User: The surface this nanobody covers is a patch of helices and adjoining loops on a viral nucleoside diphosphate kinase.

Target: MNQRTFALVKSGAVSRGSVPRILDIIRAGGLEIVREEAVVPLSLDVAKQLYCGKEDMPYWTILMVSVTGSSGVYAMVLEGPDAVKKWRAMMGASKCDGSPTWRDTIRGRFGGPGEADNAVHGSDSPEAAEREIELFFPCVKH

Starting binder: QVQLVESGGGLVQPGRSLRLSCAASGYDIRNYLMAWYRQAPGKQRELVASILGGIFIHYADSVKGRFTISRDNGKNTVYLQMNSLKPEDTAVYYCNVVIGDYWGQGTQVTVSS

Here is the predicted structure of the unmutated complex.
């Protein structure tokens, strides 16, 4: 079953030139990049929509900072079997969790020193993926 | 000190099988994205297969149905079972820890009449 998910390289990783390597890793995992676009910069309005429902969380400001840097973000639609779960497994935990495996996740390898700089975003469910894809890649082409 | 040592390559006739092994040391391969790549003379290195955990497996179209990637966590080893080999499969095969960007030295597979 081919499934689509939304994936984003966040501003910190973009500023460090990590996008080409992250794309290679995505392809090595067997996910196809079916849409891709640099968004420079991501507007605060779109950032708020991406993280809709998290406005009251203590980490809200961290989320906004993570995607609104001047280097922009790199947005993608990934496709493959179990793409939502597969991408999230490749991404790793959003913070260093002390596990021996975290350093060999995309977040562990390409994240920066700050809390806001965890390299990548991925949809947490197929329903979230559908909404996030539409946000960045509206279906105006039928 | 991560080392990946490939073995199991050789010269075989078309239609035969080989099993490649990639033994890892200094690195626990459990739960990491591991891949086999190959490179024929004069060509770019290409992905053959990858495995993440024991669940997420991918194959290049050219090898689907003929090759099987697997791992043995107890031996810290990744395998590539190559069945129904064709001359087009002739290449140096490399084991790779994808995210960490560690590579083995490669093992030659030659498929020839």

How should I read the comparisons?

Model: Every structure and outcome here is computed, and none is measured. Each round is compared with the parent sequence, the best design so far. Numbering is sequential along each chain, not an antibody scheme.

User: Any binding benefit from Phe56Ala?

Model: None; it is a predicted liability. In the binder's CDR2 loop, Phe56 rests against target Lys85 and Lys86, while alanine reaches only Lys86. The ring probably covers the lysines' hydrocarbon stems better than a methyl group can.

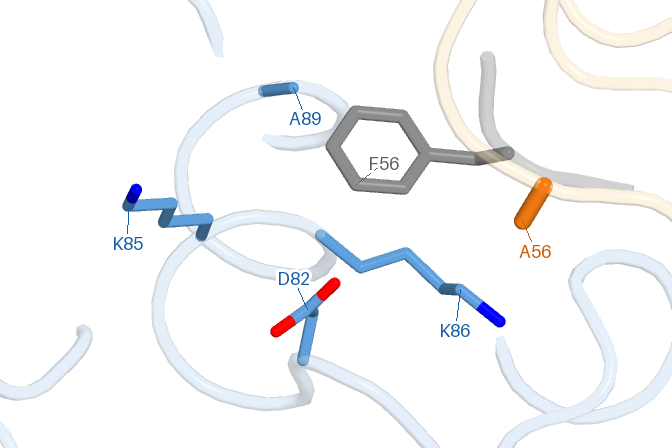
Phe56Ala beside target Asp82, Lys85, Lys86 and Ala89, with the old side chain gray, the new one orange and target residues blue. Here and below, any dashes link polar atoms that lie close in one sampled model; the description keeps to bonds found in a majority of the models.

User: Is Leu33Gly an upgrade or a downgrade?

Model: A large predicted downgrade. Leu33, in CDR1, lies against target Ala28 and Gly29, and with glycine the binder cannot be placed reliably. Lost nonpolar contact and a floppier backbone could both contribute.

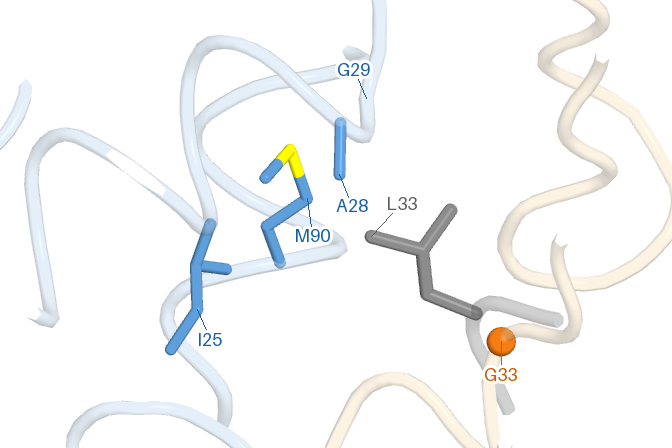
Leu33Gly laid onto the parent's pose, near target Ile25, Ala28, Gly29 and Met90.

User: After Ser50Ala, does the binder attach better?

Model: No, it is predicted to attach far less well. Ser50, in CDR2, hydrogen-bonds to the backbone of target Ala28. Alanine lacks the hydroxyl, and no dependable binding arrangement emerges, suggesting that this bond anchors the binder.

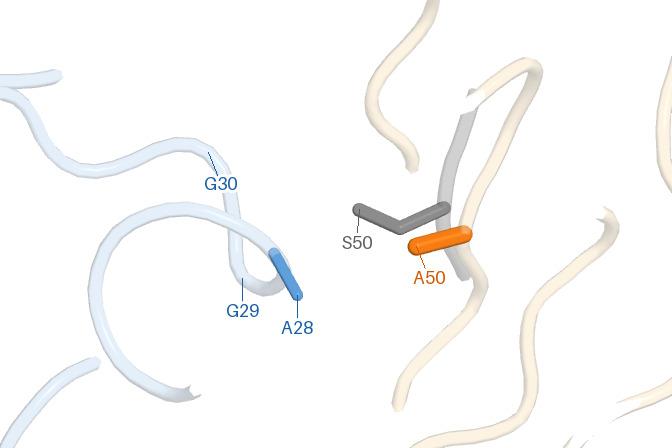
Ser50Ala beside target Ala28, Gly29 and Gly30.

User: If we make Arg30Pro, do we lose affinity?

Model: No, predicted affinity rises, and Pro30 joins the parent sequence. Neither residue at this CDR1 position touches the target consistently, so contacts don't explain the gain. Proline may stiffen the loop in a useful shape.

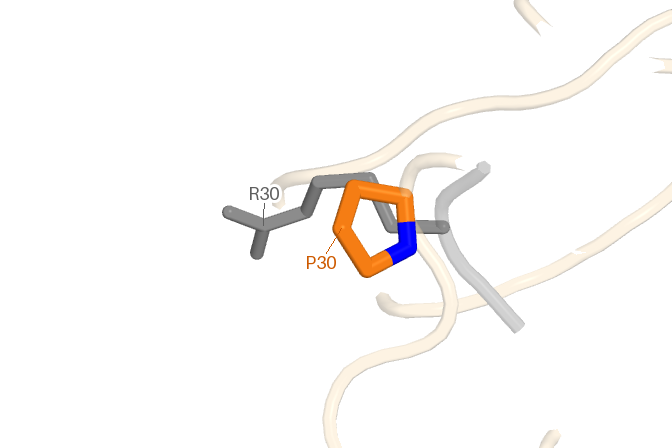
Arg30Pro, with no target residue near enough to draw.

User: Does Gly100Arg strengthen the binder's hold?

Model: Yes, modelled binding strengthens, and the change is kept. Gly100, in CDR3, only grazes target Asp104 and Arg109. Arginine forms a salt bridge with the first and lies against the second despite their like charges, which plausibly explains the gain.

Elsewhere, binder Pro30 meets target Asp104 and binder Tyr32 engages target Met90. Binder Ile99 leaves target Ile25, and binder Asp101 loses its salt bridge with target Arg21.

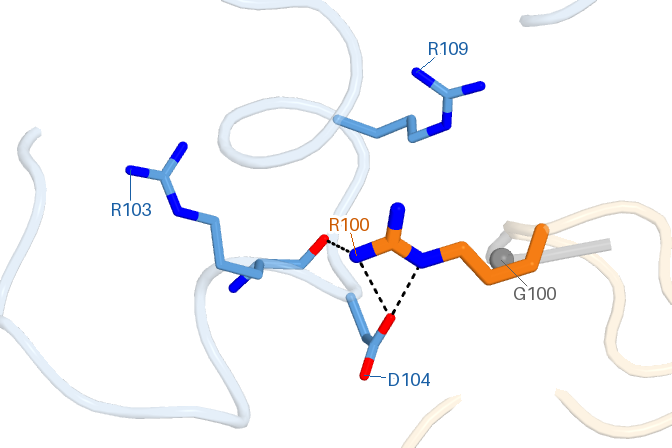
Gly100Arg beside target Arg103, Asp104 and Arg109.

User: With Tyr32Ala, is binding tightened or loosened?

Model: Neither, by the prediction, so the parent sequence stays. Tyr32, in CDR1, touches target Met90, Asp104 and Thr105 and hydrogen-bonds to the Met90 backbone. Alanine keeps only the Asp104 contact. The ring seems dispensable, perhaps because binder Tyr27 and Ile99 regain contacts as others lapse.

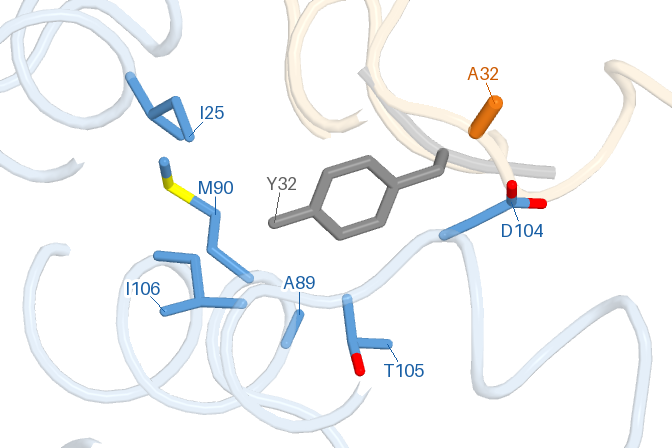
Tyr32Ala near target Met90, Asp104 and Thr105.

User: Any benefit from Tyr32Leu/Asp101Asn?

Model: Yes, a predicted benefit, and both changes carry forward. Leu32 sits against target Thr101 and Asp104, giving up tyrosine's contacts with Met90 and Thr105. Binder Asp101 has no steady partner in the parent, and its neutral replacement just brushes target Arg21. Because the changes arrive together, neither can take the credit alone.

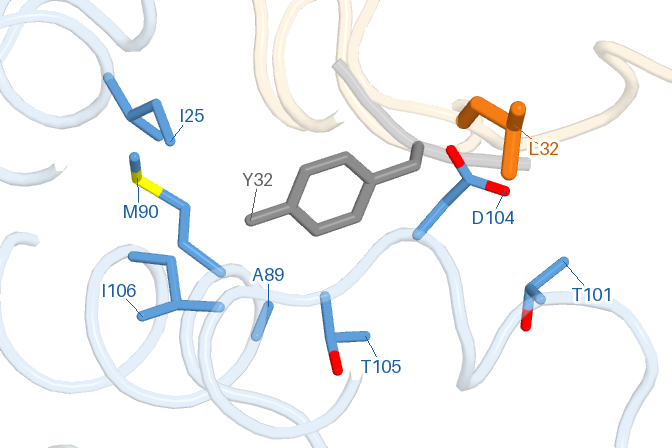
Tyr32Leu near target Met90, Thr101, Asp104 and Thr105.

User: Is Leu33Gln/Arg100Tyr an upgrade or a downgrade?

Model: A predicted downgrade. Gln33, like the parent's leucine, only skims the target around Ile25, Gly29 and Met90. Tyr100 keeps arginine's contacts with target Arg109 and the Arg103 backbone and adds a hydrogen bond to Asp104. A polar amide in nonpolar surroundings or the lost positive charge could be responsible, but this round cannot separate them.

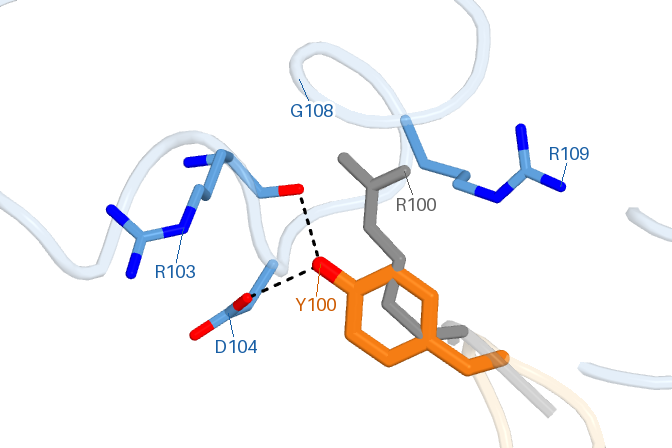
Arg100Tyr beside target Arg103, Asp104, Gly108 and Arg109.

User: Does the binder attach better after Tyr27Ile?

Model: No, it is expected to attach less well. Tyr27, in CDR1, presses against target Asp104 and hydrogen-bonds to it. Isoleucine hardly reaches that residue and has no polar group to offer. Binder Arg100 also shifts toward target Asp104, loosening its contacts with Arg103 and Arg109.

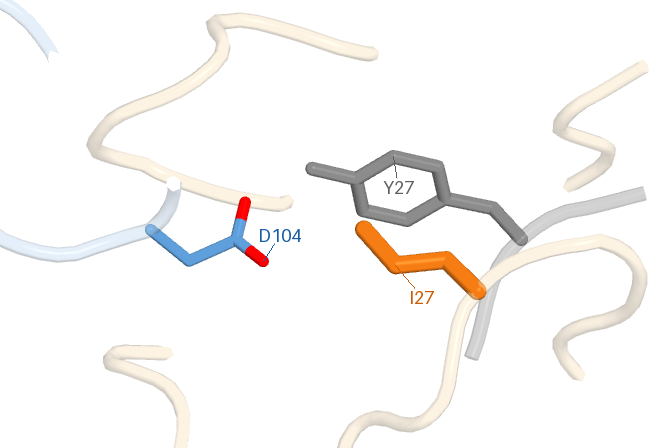
Tyr27Ile beside target Asp104.

User: Do we lose affinity with Val98Trp?

Model: Yes, predicted affinity falls sharply. Val98, in CDR3, fits against target Ile25 and Ala28, whereas the tryptophan variant yields no trustworthy pose. There is probably too little room against this helix for an indole ring.

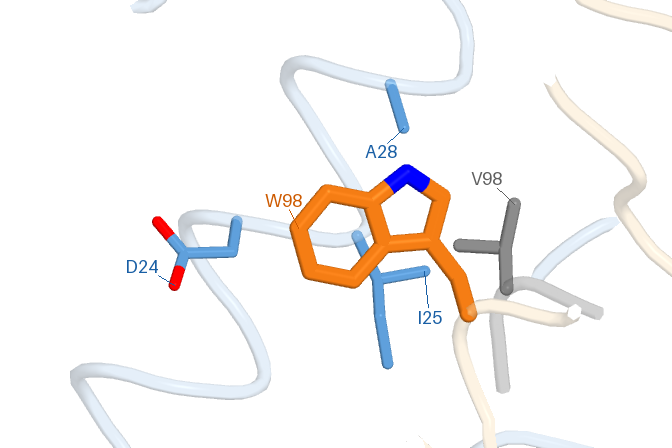
Val98Trp beside target Asp24, Ile25 and Ala28.

User: Does Asn31Thr/His58Asp strengthen the hold?

Model: No, computed binding gets much weaker. In CDR1, Thr31 loses asparagine's faint contact with target Thr101. In CDR2, Asp58 keeps histidine's contact with target Gly30 and adds a salt bridge to Lys86. Meanwhile, binder Phe56 leaves target Ala89, and binder Leu32 leaves target Thr101. The bridge may not repay the lost packing and the cost of stripping water from a charge, though either change could be at fault.

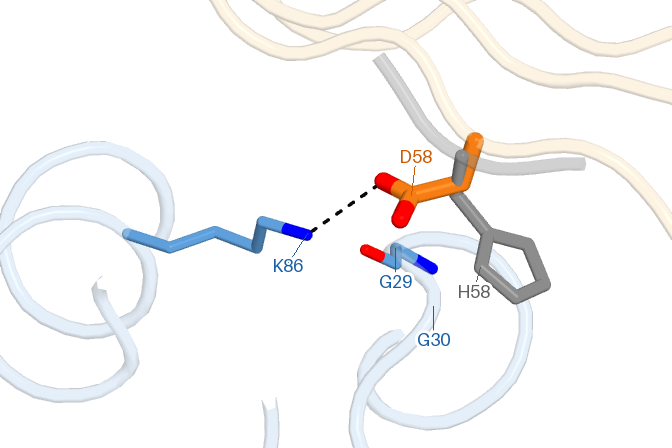
His58Asp beside target Gly29, Gly30 and Lys86.

User: With Ile99His, is binding tightened or loosened?

Model: Greatly loosened, in the prediction. Ile99, in CDR3, nestles among target Ile25, Asp104, Thr105 and Arg109. Histidine trades Arg109 for target Ile106 and hydrogen-bonds to the Asp104 and Ile106 backbones. The contacts alone don't explain such a drop, but this site may prefer a branched hydrocarbon to a polar ring.

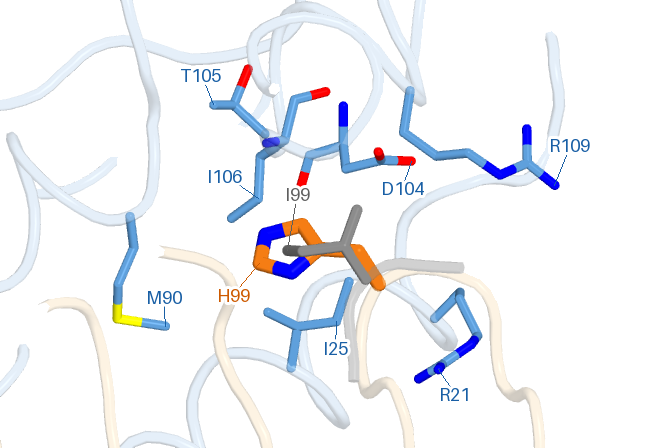
Ile99His among target Ile25, Asp104, Thr105, Ile106 and Arg109.

User: Any binding benefit from Tyr27Trp?

Model: None; it is a modelled liability. Tryptophan loses tyrosine's hydrogen bond and packing with target Asp104 and finds no lasting replacement. Together with the isoleucine result, this suggests that tyrosine's shape and hydroxyl matter more than nonpolar bulk.

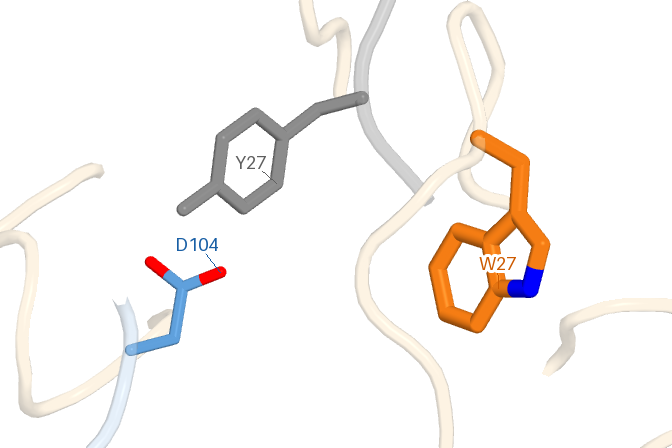
Tyr27Trp beside target Asp104.

User: Is Leu32Tyr/Leu33Phe an upgrade or a downgrade?

Model: Neither; it is a predicted sideways move and is not kept. Tyr32 retains leucine's contacts, adds target Ala89 and Thr105, and hydrogen-bonds to the Ala89 backbone. Phe33 settles onto target Ile25, Ala28, Gly29 and Met90, a patch that leucine only skims. Binder Tyr27, however, loses its packing against target Asp104, which may offset those additions.

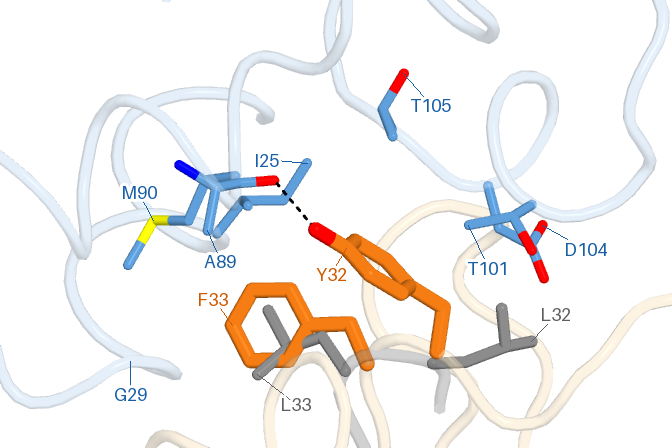
Leu32Tyr/Leu33Phe near target Ile25, Gly29, Ala89, Met90 and Asp104.

User: After Phe56Leu, does the binder attach better?

Model: No, predicted attachment is far weaker. In this parent, Phe56 spans target Asp82, Lys85, Lys86 and Ala89. Leucine, like alanine earlier, keeps only Lys86, so a broad, flat ring appears to matter beyond simple hydrophobicity.

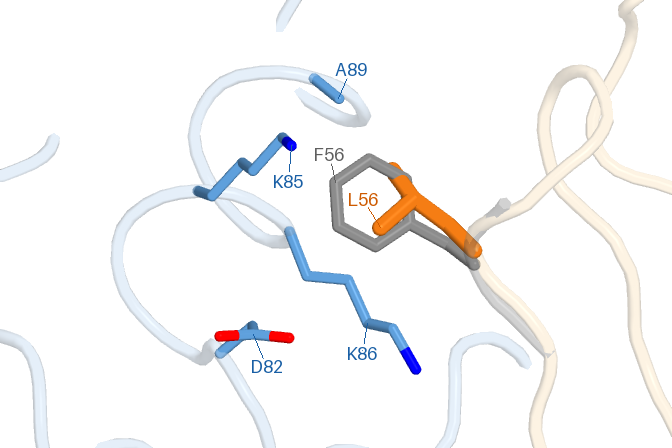
Phe56Leu beside target Asp82, Lys85, Lys86 and Ala89.

User: If we make Asn31Arg/Ile57Pro, do we lose affinity?

Model: Yes, computed affinity falls steeply. Binder Asn31 lightly touches target Thr101, and Ile57, in CDR2, grazes target Lys86. Neither replacement holds a steady contact, and binder Tyr27 and Leu32 both lose their packing against target Asp104. Proline may distort the backbone beside binder Phe56, or arginine may unsettle CDR1, but neither is tested alone.

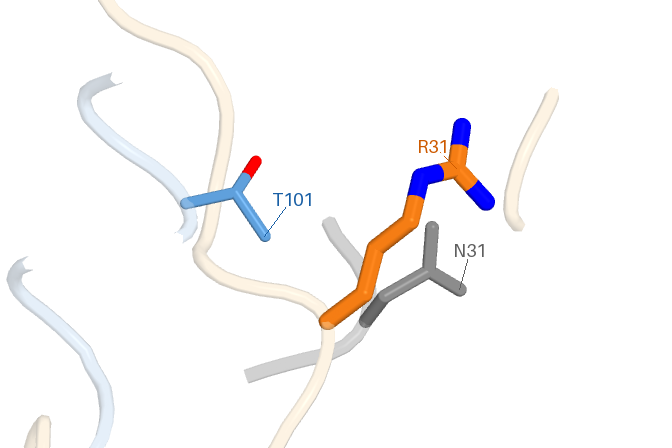
Asn31Arg near target Thr101.

User: Which design is best overall?

Model: The one carrying Arg30Pro/Tyr32Leu/Gly100Arg/Asp101Asn. It is predicted to bind far better than the starting nanobody, and its interface is modelled with confidence.

Final binder: QVQLVESGGGLVQPGRSLRLSCAASGYDIPNLLMAWYRQAPGKQRELVASILGGIFIHYADSVKGRFTISRDNGKNTVYLQMNSLKPEDTAVYYCNVVIRNYWGQGTQVTVSS

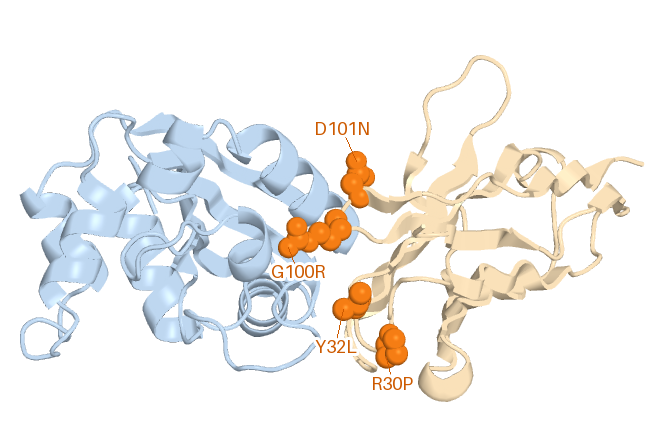
The whole final complex, with the target pale blue, the binder pale orange and side chains that differ from the start as orange spheres.

User: What does this target want from a binder?

Model: Around target Ile25 and Ala28, the predictions favor compact binder side chains: a hydroxyl at Ser50 and branched hydrocarbons at Val98 and Ile99, with framework Leu47 alongside. Over the target helix bearing Lys85, Lys86 and Ala89, they favor the binder's flat Phe56 ring, with Leu52 nearby. Along the target stretch from Arg103 to Arg109, they favor the binder's hydrogen-bonding Tyr27 and long, charged Arg100.

Elsewhere in the binder, they favor Pro30 and the pairing of Leu32 with Asn101. Position 32 tolerates several sizes, while position 33 seems to need a substantial nonpolar side chain.

The predictions argue against glycine at 33, alanine at 50, a smaller residue at 56, great bulk at 98, histidine at 99, and isoleucine or tryptophan at 27. They also disfavor the pairs Leu33Gln/Arg100Tyr, Asn31Thr/His58Asp and Asn31Arg/Ile57Pro. On this surface, an extra hydrogen bond or salt bridge is no guarantee of better predicted binding.